Mutating a nanobody against the ig-h3 FAS1 domain

The target is the FAS1 domain of bovine transforming growth factor-beta-induced protein ig-h3.

Target sequence: SAKTLFELAADSDVSTAIDLFRQAGLSSHLSGNERLTLLAPMNSVFKDGTPPINARTKNLLLNHMIKDQLASKYLYHGQTLDTLGGRKLRVFVYRNSLCIENSCIAAHDKRGRYGTLFTMDRML

Starting nanobody, numbered sequentially along the chain: EVQLVESGGGLVQPGRSLTLSCAASGFTFEIINMGWYRQAPGKQRELVAAIQGGRTDYADSVKGRFTISRDNAKNSIYLQMNSLRPEDTALYYCAARTDSSFEYYWGQGTQVTVSS

Folding the sequences together gives this model.
């Protein structure tokens, strides 16, 4: 697909997460030419509200962006992934799920030109 | 169904070496990832080394001492374990994943005991 991360997200029930990225001033990563994977919490994650925008939240959101365009079938148990926020995230492969830390992937491999979108069942 | 058979475990003194072997058979889908994991009593199973498409990855605790390799003709992977320490004592498992699912296939494990 030739889509940007913004365009992929429009079809993926992650509008609240995208709004958080915009509010935190991180929109350029979603439309840029960087090879990234966005770990976007689904809208249901925010049913009880969203975090306030501050430096802590900005760093948290950066930790949802992986410095590589991933494909889920090549992730392996125990692998570490580097984020834009500086945190390293660990992959866990279970019988029926693929999780990054305690957040499991609901839909994976929404692949665009430079980015890939995974939708996640919780904030990291 | 994928079958994985480990061998090469044993009792060795600290500072010595062992080579573990794992042979894969019975697969109907491409094996895209293989690796070695270990589990000491009372601890969670942890990654030791993985190999995927010619690329390797290692746990920090074994980097520089252990080397994973693969022989595609024999459908086998190996773990060369040098400079063994008592902390390396564990049941070592071979694991593989195919391109058809996220599920890993596991061997029965081979015990490595490092003790003076």
């Amino acid at each position: 697909s030739a889509k940007t991360l913004f365009e992929l997200a429009a079809d993926s029930d992650v509008s609240t997460a995208i709004d958080l990225f915009r509010q935190a001033g991180l929109s350029s990563h979603l439309s840029g030419n960087e090879r990234l994977t966005l770990l976007a919490p689904m809208n249901s994650v925010f049913k009880d509200g969203t975090p306030p925008i501050n430096a802590r939240t900005k760093n948290l959101l950066l930790n949802h962006m992986i410095k590589d365009q991933l494909a889920s079938k090549y992730l392996y148990h125990g692998q570490t992934l580097d984020t834009l926020g500086g945190r390293k995230l660990r992959v866990f492969v279970y019988r029926n799920s693929l999780c990054i830390e305690n957040s499991c992937i609901a839909a994976h491999d929404k692949r665009g030109r430079y980015g890939t979108l995974f939708t996640m069942d919780r904030m990291l | 169904e994928v079958q994985l058979v480990e061998s090469g475990g044993g009792l060795v003194q600290p500072g010595r070496s062992l080579t573990l072997s794992c042979a894969a058979s019975g697969f109907t889908f491409e094996i895209i990832n293989m690796g070695w994991y270990r589990q000491a009593p009372g601890k969670q199973r942890e990654l030791v080394a993985a190999i995927q498409g010619g690329r390797t990855d290692y746990a920090d605790s074994v980097k520089g001492r252990f080397t994973i390799s693969r022989d595609n003709a024999k459908n086998s992977i190996y773990l060369q374990m040098n400079s063994l320490r008592p902390e390396d004592t564990a049941l070592y498992y071979c694991a593989a994943r195919t391109d058809s699912s996220f599920e890993y296939y596991w061997g029965q494990g081979t015990q490595v005991t490092v003790s003076s």

Every structure and outcome here is a computed prediction, and none comes from a measurement.

Q: In round 1, should the binder mutation N33->Q be avoided?

A: Not necessarily; it is predicted to be about neutral. N33, in CDR1, rests against target Y76. Glutamine keeps that contact, and its extra methylene lets the amide hydrogen-bond to the target backbone at K73 and L75. Binder F102 meanwhile trades target S72 and H108 for V93. The new bonds bring no clear net gain, so the starting design remains the baseline, the best so far.

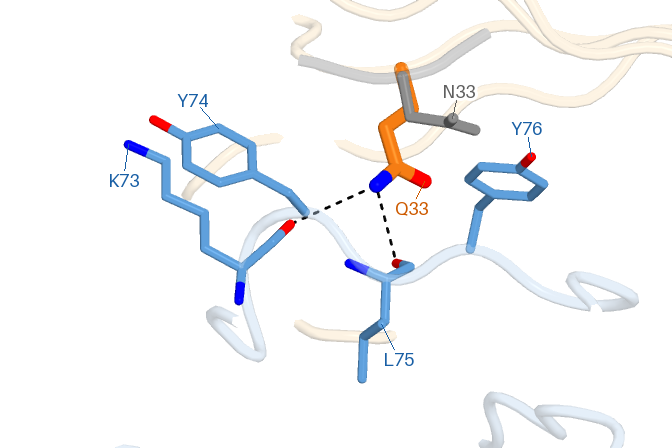
N33->Q beside target K73, Y74, L75 and Y76, with the old side chain gray, the new one orange and target residues blue. These views use one predicted model apiece and draw its polar contacts as dashes; the description keeps to bonds found in a majority of the models.

Q: Round 2 tries N33->T. Should it go forward in affinity maturation?

A: Yes; it is predicted to boost binding, and T33 enters the baseline. Threonine lies against target Y76 as asparagine does, while binder I32 loses touch with target K73. A compact, branched side chain may sit better beside the ring, but the contacts do not really explain the gain.

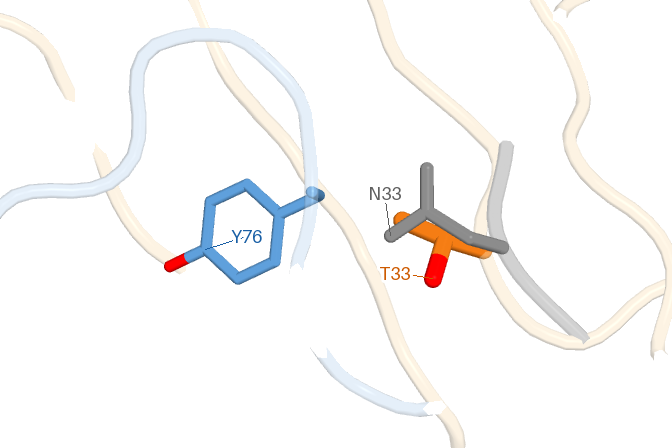
N33->T next to target Y76.

Q: Does Q52->Y hurt binding in round 3?

A: Yes, predicted binding falls, and Q52 stays. This CDR2 glutamine touches target Y74 and hydrogen-bonds to its backbone. Tyrosine gives that up to lean on target Y76, and binder Y37 and L47 stop packing against target H77 and G78, respectively. Binder I32 regains target K73 and binder R55 forms a salt bridge with target D68, but these apparently do not compensate.

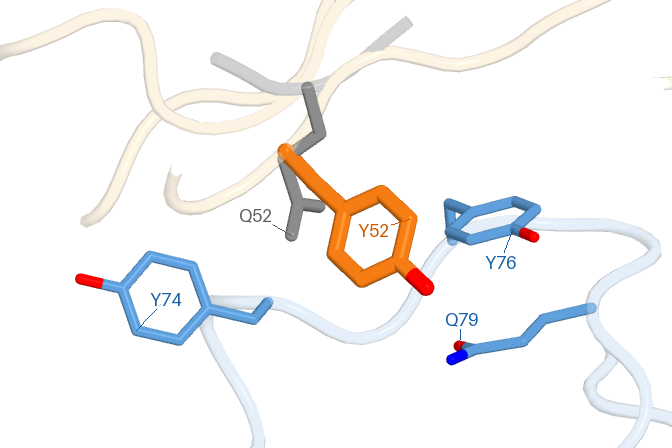
Q52->Y with target Y74, Y76 and Q79.

Q: How would you characterise the impact of round 4's R55->H/D57->Y/Y104->F on the bound state?

A: The modelled bound state is greatly destabilised, so the baseline stands. In CDR2, R55 has no steady partner, while D57 touches and hydrogen-bonds to target Y76. In CDR3, Y104 lies against target H77 and V93 and bonds to the H77 backbone. Phenylalanine lacks the hydroxyl for such a bond, which may matter, but the mutant cannot be placed reliably and no single mutation can be blamed.

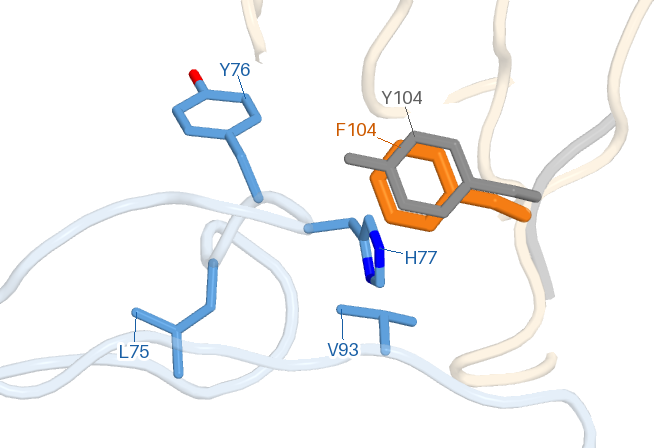
Y104->F near target L75, Y76, H77 and V93.

Q: Consider R55->H alone in round 5. Does it raise, lower or preserve binding?

A: It lowers predicted binding and is dropped. Where arginine has no lasting contact, histidine only grazes target Y76. Binder I32 also leaves target Y74, and binder R97 loses a hydrogen bond to the backbone of target S72. In these surroundings the ring seems to offer too little in return.

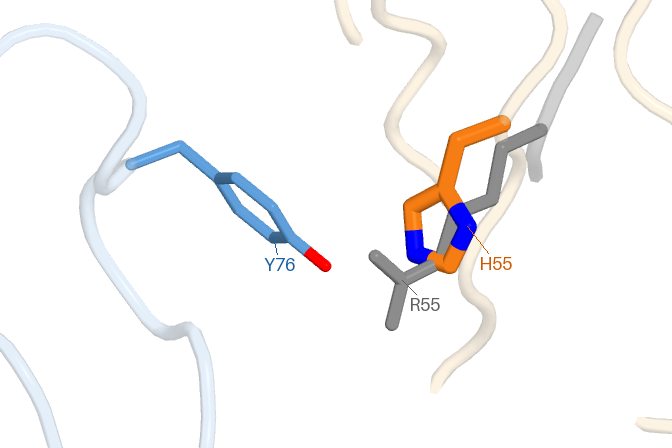
R55->H beside target Y76.

Q: In round 6, would T33->L/Q52->L/F102->R tighten or loosen the grip on the target?

A: Loosen it greatly, the prediction says, and the set is discarded. In the baseline, T33 meets target Y76, Q52 bonds to the backbone of target Y74, and F102 in CDR3 nestles against target S72, L98 and H108. Leucine cannot replace a side-chain hydrogen bond, and arginine puts a charge where a nonpolar ring sits. Either could contribute, but there is no trustworthy mutant complex to inspect.

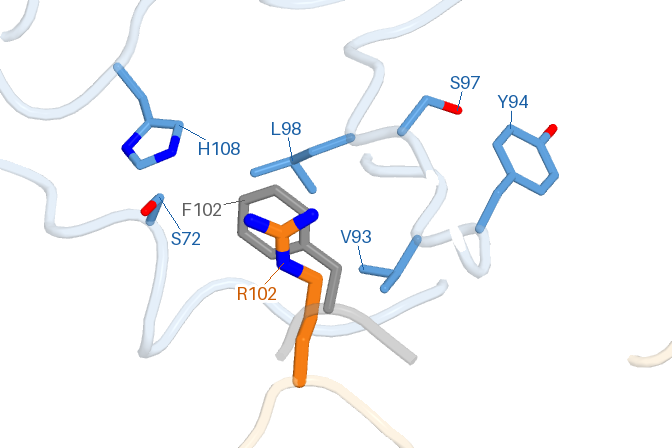
F102->R among target S72, V93, Y94, S97, L98 and H108.

Q: Should round 7's combination, Q52->Y/R55->H/D57->Y, be avoided?

A: No, it boosts predicted binding, and all three mutations join T33 in the baseline. Y52 exchanges glutamine's backbone bond for packing across target K73, Y74 and Y76. H55, unlike the unengaged arginine, lies against target Y74 and Y76 and hydrogen-bonds to the latter. Y57 loses aspartate's bond to target Y76 but still touches it, reaches target Q79, and bonds to the backbone and side chain of target T80. Elsewhere, binder F102 adds target V93 and R95, and binder L47 swaps target Y76 for Q79.

Q52->Y and R55->H each lower predicted binding alone, so the benefit appears cooperative. The three rings may help position one another around the target's tyrosines.

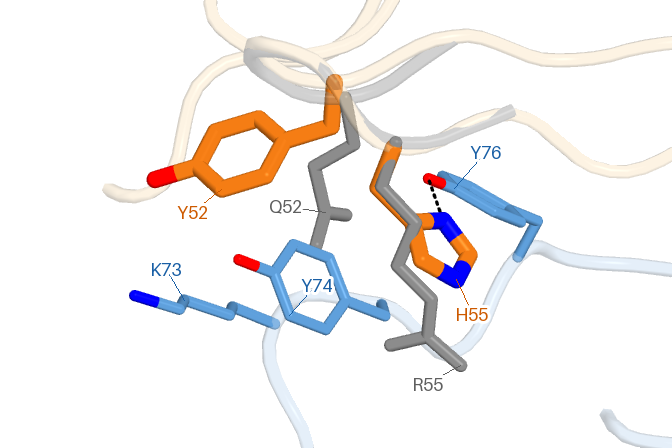
Q52->Y/R55->H with target K73, Y74 and Y76, the old binder laid onto the new pose.

Q: Should S101->Q, from round 8, go forward in affinity maturation?

A: No; it is predicted to undermine binding. Neither residue at this CDR3 position holds a steady contact with the target. Binder H55 gains a backbone hydrogen bond to target Y76 and binder E103 meets target R95, while binder R97 loses its bond to the backbone of target L75. The effect looks indirect, and its cause is unclear.

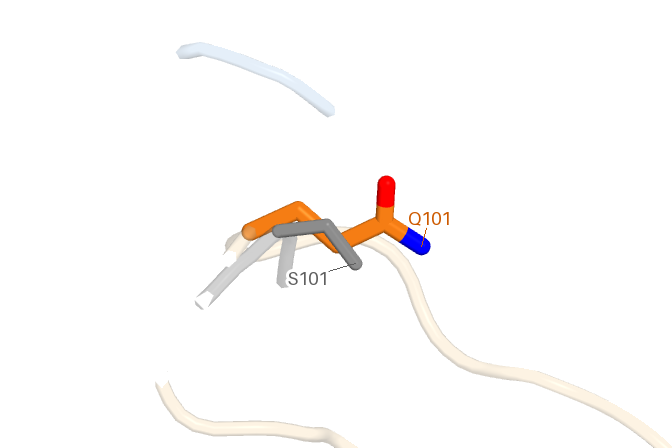
S101->Q, with no target residue close enough to draw.

Q: Does H55->R/S100->D/Y104->F hurt binding in round 9?

A: Yes, predicted binding suffers badly, and the baseline is kept. No dependable bound arrangement emerges. The mutations remove the histidine ring from target Y74 and Y76, add a charge at a CDR3 position with no steady partner, and delete the hydroxyl suited to bonding the backbone of target H77. Y104->F is again a suspect, though its effect is not isolated.

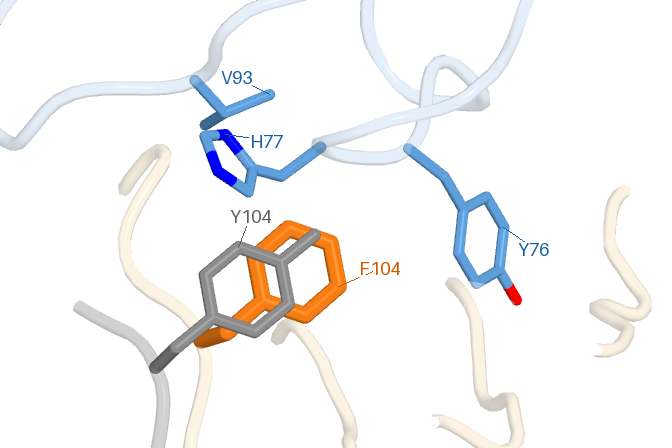
Y104->F near target Y76, H77 and V93.

Q: In round 10, how does H55->R by itself affect the bound state?

A: It destabilises the modelled complex, so H55 stays. Arginine still touches target Y74 and forms a salt bridge with target D68, but it abandons target Y76 and approaches the like charge of target R35. Binder Y52 also stops packing against target Y76, and binder Y57 loses its bond to the side chain of target T80. The salt bridge seems a poor trade for that network.

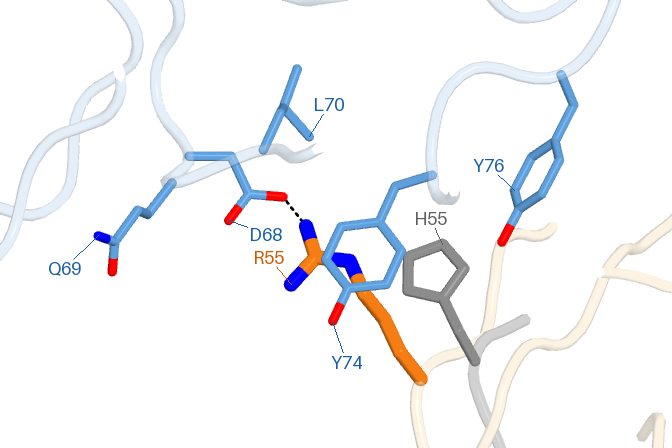
H55->R with target D68, Q69, L70, Y74 and Y76.

Q: Consider H55->I in round 11. Does binding rise, fall or hold?

A: It is predicted to fall sharply, and the mutation is set aside. Isoleucine keeps none of histidine's contacts with target Y74 and Y76. Binder I32 and T33 pick up target Y74, but binder Y52 loses target K73 and binder Y57 loses target Y76. Hydrophobic bulk is apparently no substitute for a flat ring that can hydrogen-bond.

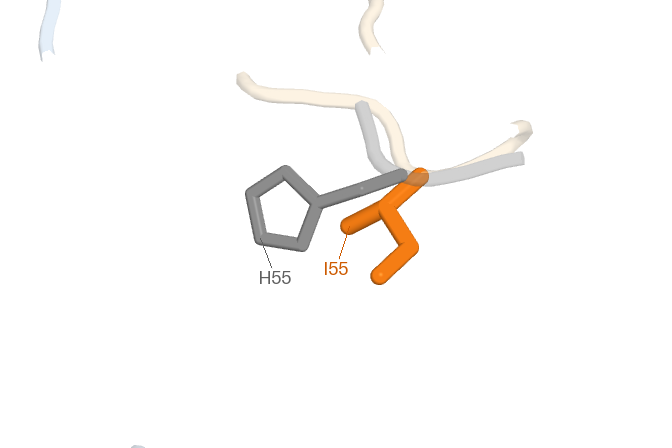
H55->I, with the old binder laid onto the new pose and no target residue near enough to draw.

Q: Would Y57->L tighten or loosen the grip in round 12?

A: It is expected to loosen it greatly, so Y57 remains. Tyrosine spans target Y76 and Q79 and hydrogen-bonds to target T80. Leucine is shorter and has neither ring nor hydroxyl, so it probably cannot do both jobs, although the mutant's position on the target is too uncertain to confirm this.

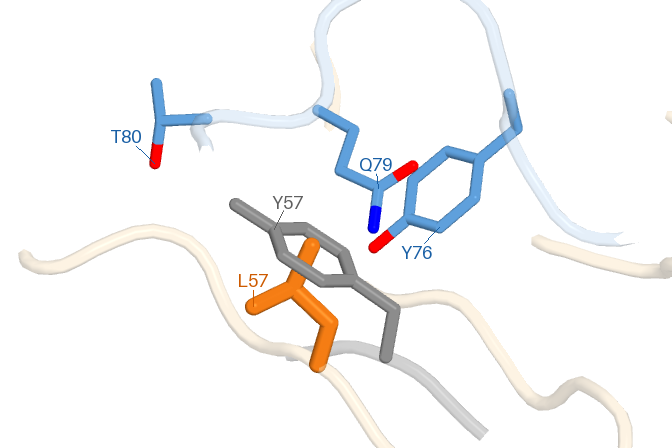
Y57->L beside target Y76, Q79 and T80.

Q: Round 13 brings R97->I. Should it be avoided?

A: Yes, predicted binding drops steeply, and R97 is retained. This CDR3 arginine hydrogen-bonds to the backbone of target L75, which isoleucine's side chain cannot do. The mutant yields no convincing complex. Lost reach, lost charge or a changed loop shape could matter as much as that particular bond.

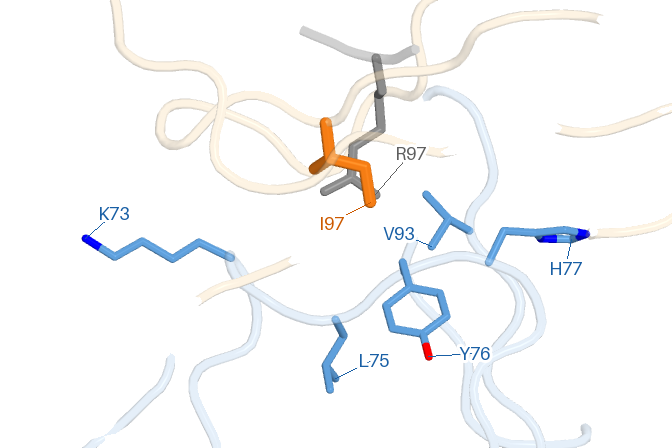
R97->I with target K73, L75, Y76, H77 and V93.

Q: Does round 14's A50->W/Y52->N/H55->M belong in affinity maturation?

A: No; it is predicted to undermine binding severely. In the baseline, the small A50 of CDR2 sits against target Y76, which binder Y52 and H55 also touch. Tryptophan may crowd that spot while the other mutations strip away its neighbouring rings. The mutant has no reliable placement, and the three effects cannot be separated.

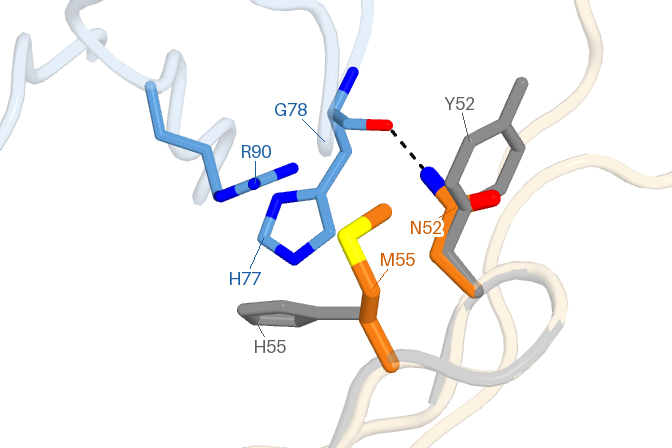
Y52->N/H55->M with target H77, G78 and R90, the old binder laid onto the new pose.

Q: Does T33->Q hurt binding in round 15?

A: No, it is predicted to help, and Q33 enters the baseline. Glutamine keeps threonine's contact with target Y76 and adds hydrogen bonds to the target backbone at K73 and L75. Binder R97 gives up its own bond to target L75, while binder Y52 and H55 gain backbone hydrogen bonds to target Y76. Glutamine makes the same bonds in round 1 with no clear benefit, so its value seems to depend on the remodelled CDR2.

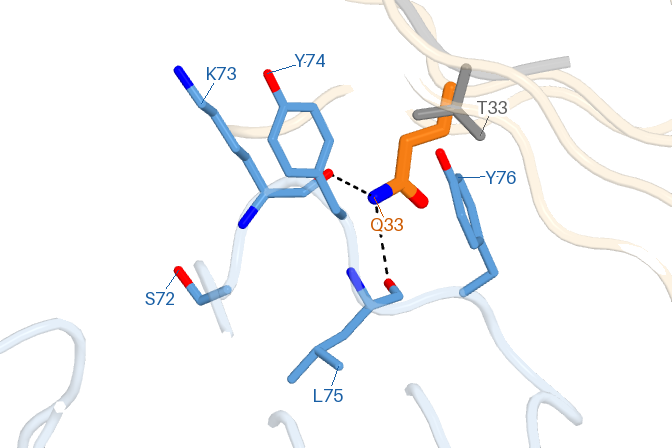
T33->Q alongside target S72, K73, Y74, L75 and Y76.

Q: How would you describe the impact of I51->Y on the bound state in round 16?

A: The computed bound state is strongly destabilised, and I51 stays. This CDR2 isoleucine only brushes target Y76, and the mutant settles into no credible pose, so direct contacts do not explain the loss. Position 51 often faces into a nanobody's own fold, where a bulky ring might distort the loop.

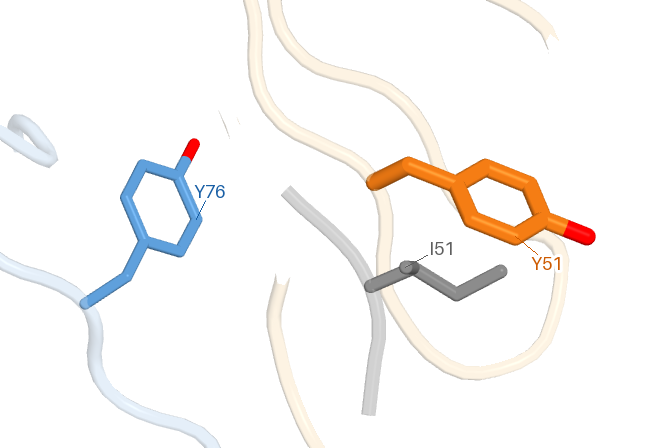
I51->Y near target Y76.

Q: Consider Q33->N/Y52->Q/H55->R in round 17. Does it raise, lower or preserve binding?

A: It lowers predicted binding a great deal and is not kept. N33 holds the backbone of target K73 but loses target L75 and Y76. Q52 keeps most of tyrosine's contacts, except the packing against target Y76. R55 leaves that residue too, forming a salt bridge with target D68 and a bond to the backbone of target Q69. Binder Y57 also slips off target Y76, and binder D60 loses its salt bridge with target K88. This variant is the starting design plus D57->Y, which suggests that Y57 cannot deliver the improvement without its partners.

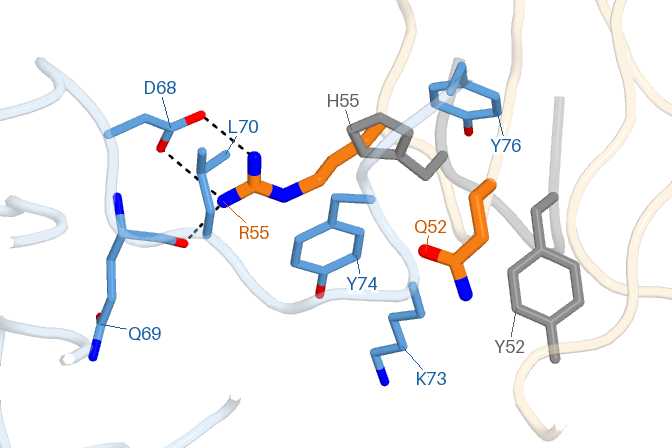
Y52->Q/H55->R with target D68, Q69, L70, K73, Y74 and Y76.

Q: In round 18, would Y52->G tighten or loosen the grip?

A: Loosen it, according to the prediction, so Y52 stays. Glycine keeps the backbone hydrogen bond to target Y76 but has no side chain to lay across target K73, Y74 and Y76. Binder H55 also loses its packing and side-chain bond to target Y76, supporting the idea that Y52 helps hold the histidine in place.

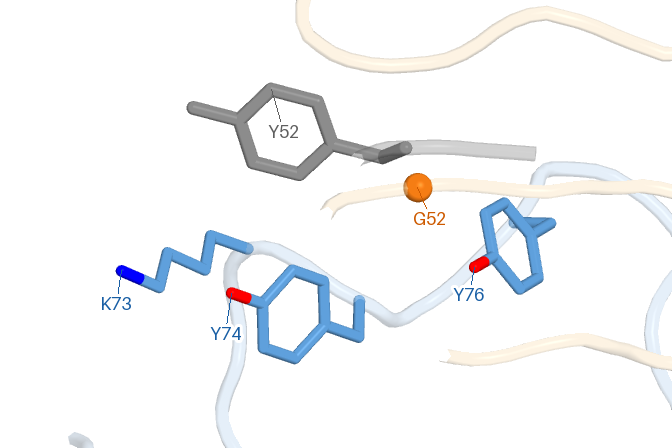
Y52->G beside target K73, Y74 and Y76.

Q: Which design is best overall?

A: The round 15 design, carrying N33->Q/Q52->Y/R55->H/D57->Y, is predicted to bind far better than the start, and its interface is modelled with confidence.

Final sequence: EVQLVESGGGLVQPGRSLTLSCAASGFTFEIIQMGWYRQAPGKQRELVAAIYGGHTYYADSVKGRFTISRDNAKNSIYLQMNSLRPEDTALYYCAARTDSSFEYYWGQGTQVTVSS

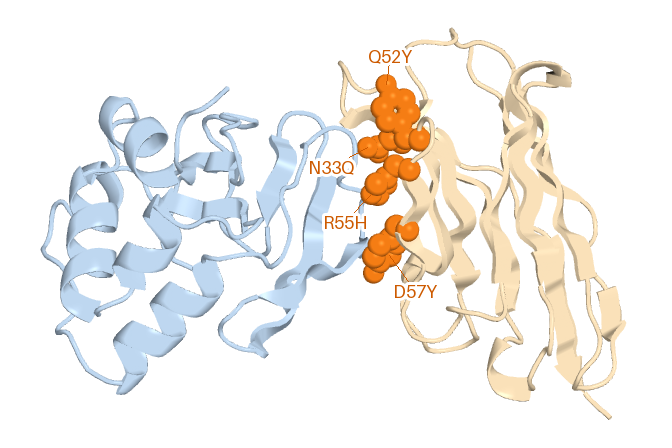
The whole final complex, with the target pale blue, the binder pale orange and side chains that differ from the start as orange spheres.

Q: What does this target want from a binder?

A: The predictions favor a binder that surrounds target Y76 and hydrogen-bonds to the backbone of its loop, from K73 to H77. In CDR2, that means rings with polar groups, Y52, H55 and Y57, introduced together beside a small A50. With those present, glutamine at binder position 33 is preferred to threonine, probably because it reaches the target backbone.

Around this centre, the favored design keeps binder Y37 and Y104 bonded to the backbone of target H77, binder L47 against target G78 and Q79, and the acidic binder D60 paired with target K88. In CDR3, the long R97 meets target V93 and the aromatic F102 covers the target stretch from V93 to L98.

The predictions disfavor glycine at binder position 52, aliphatic replacements such as I55, L57 and I97, and trading H55 for an arginine salt bridge. They also warn against tyrosine at 51 and glutamine at 101, even though those positions hardly meet the target. Above all, they favor treating binder positions 33, 52, 55 and 57 as a group, since a side chain that is neutral or harmful alone can be useful beside suitable neighbours.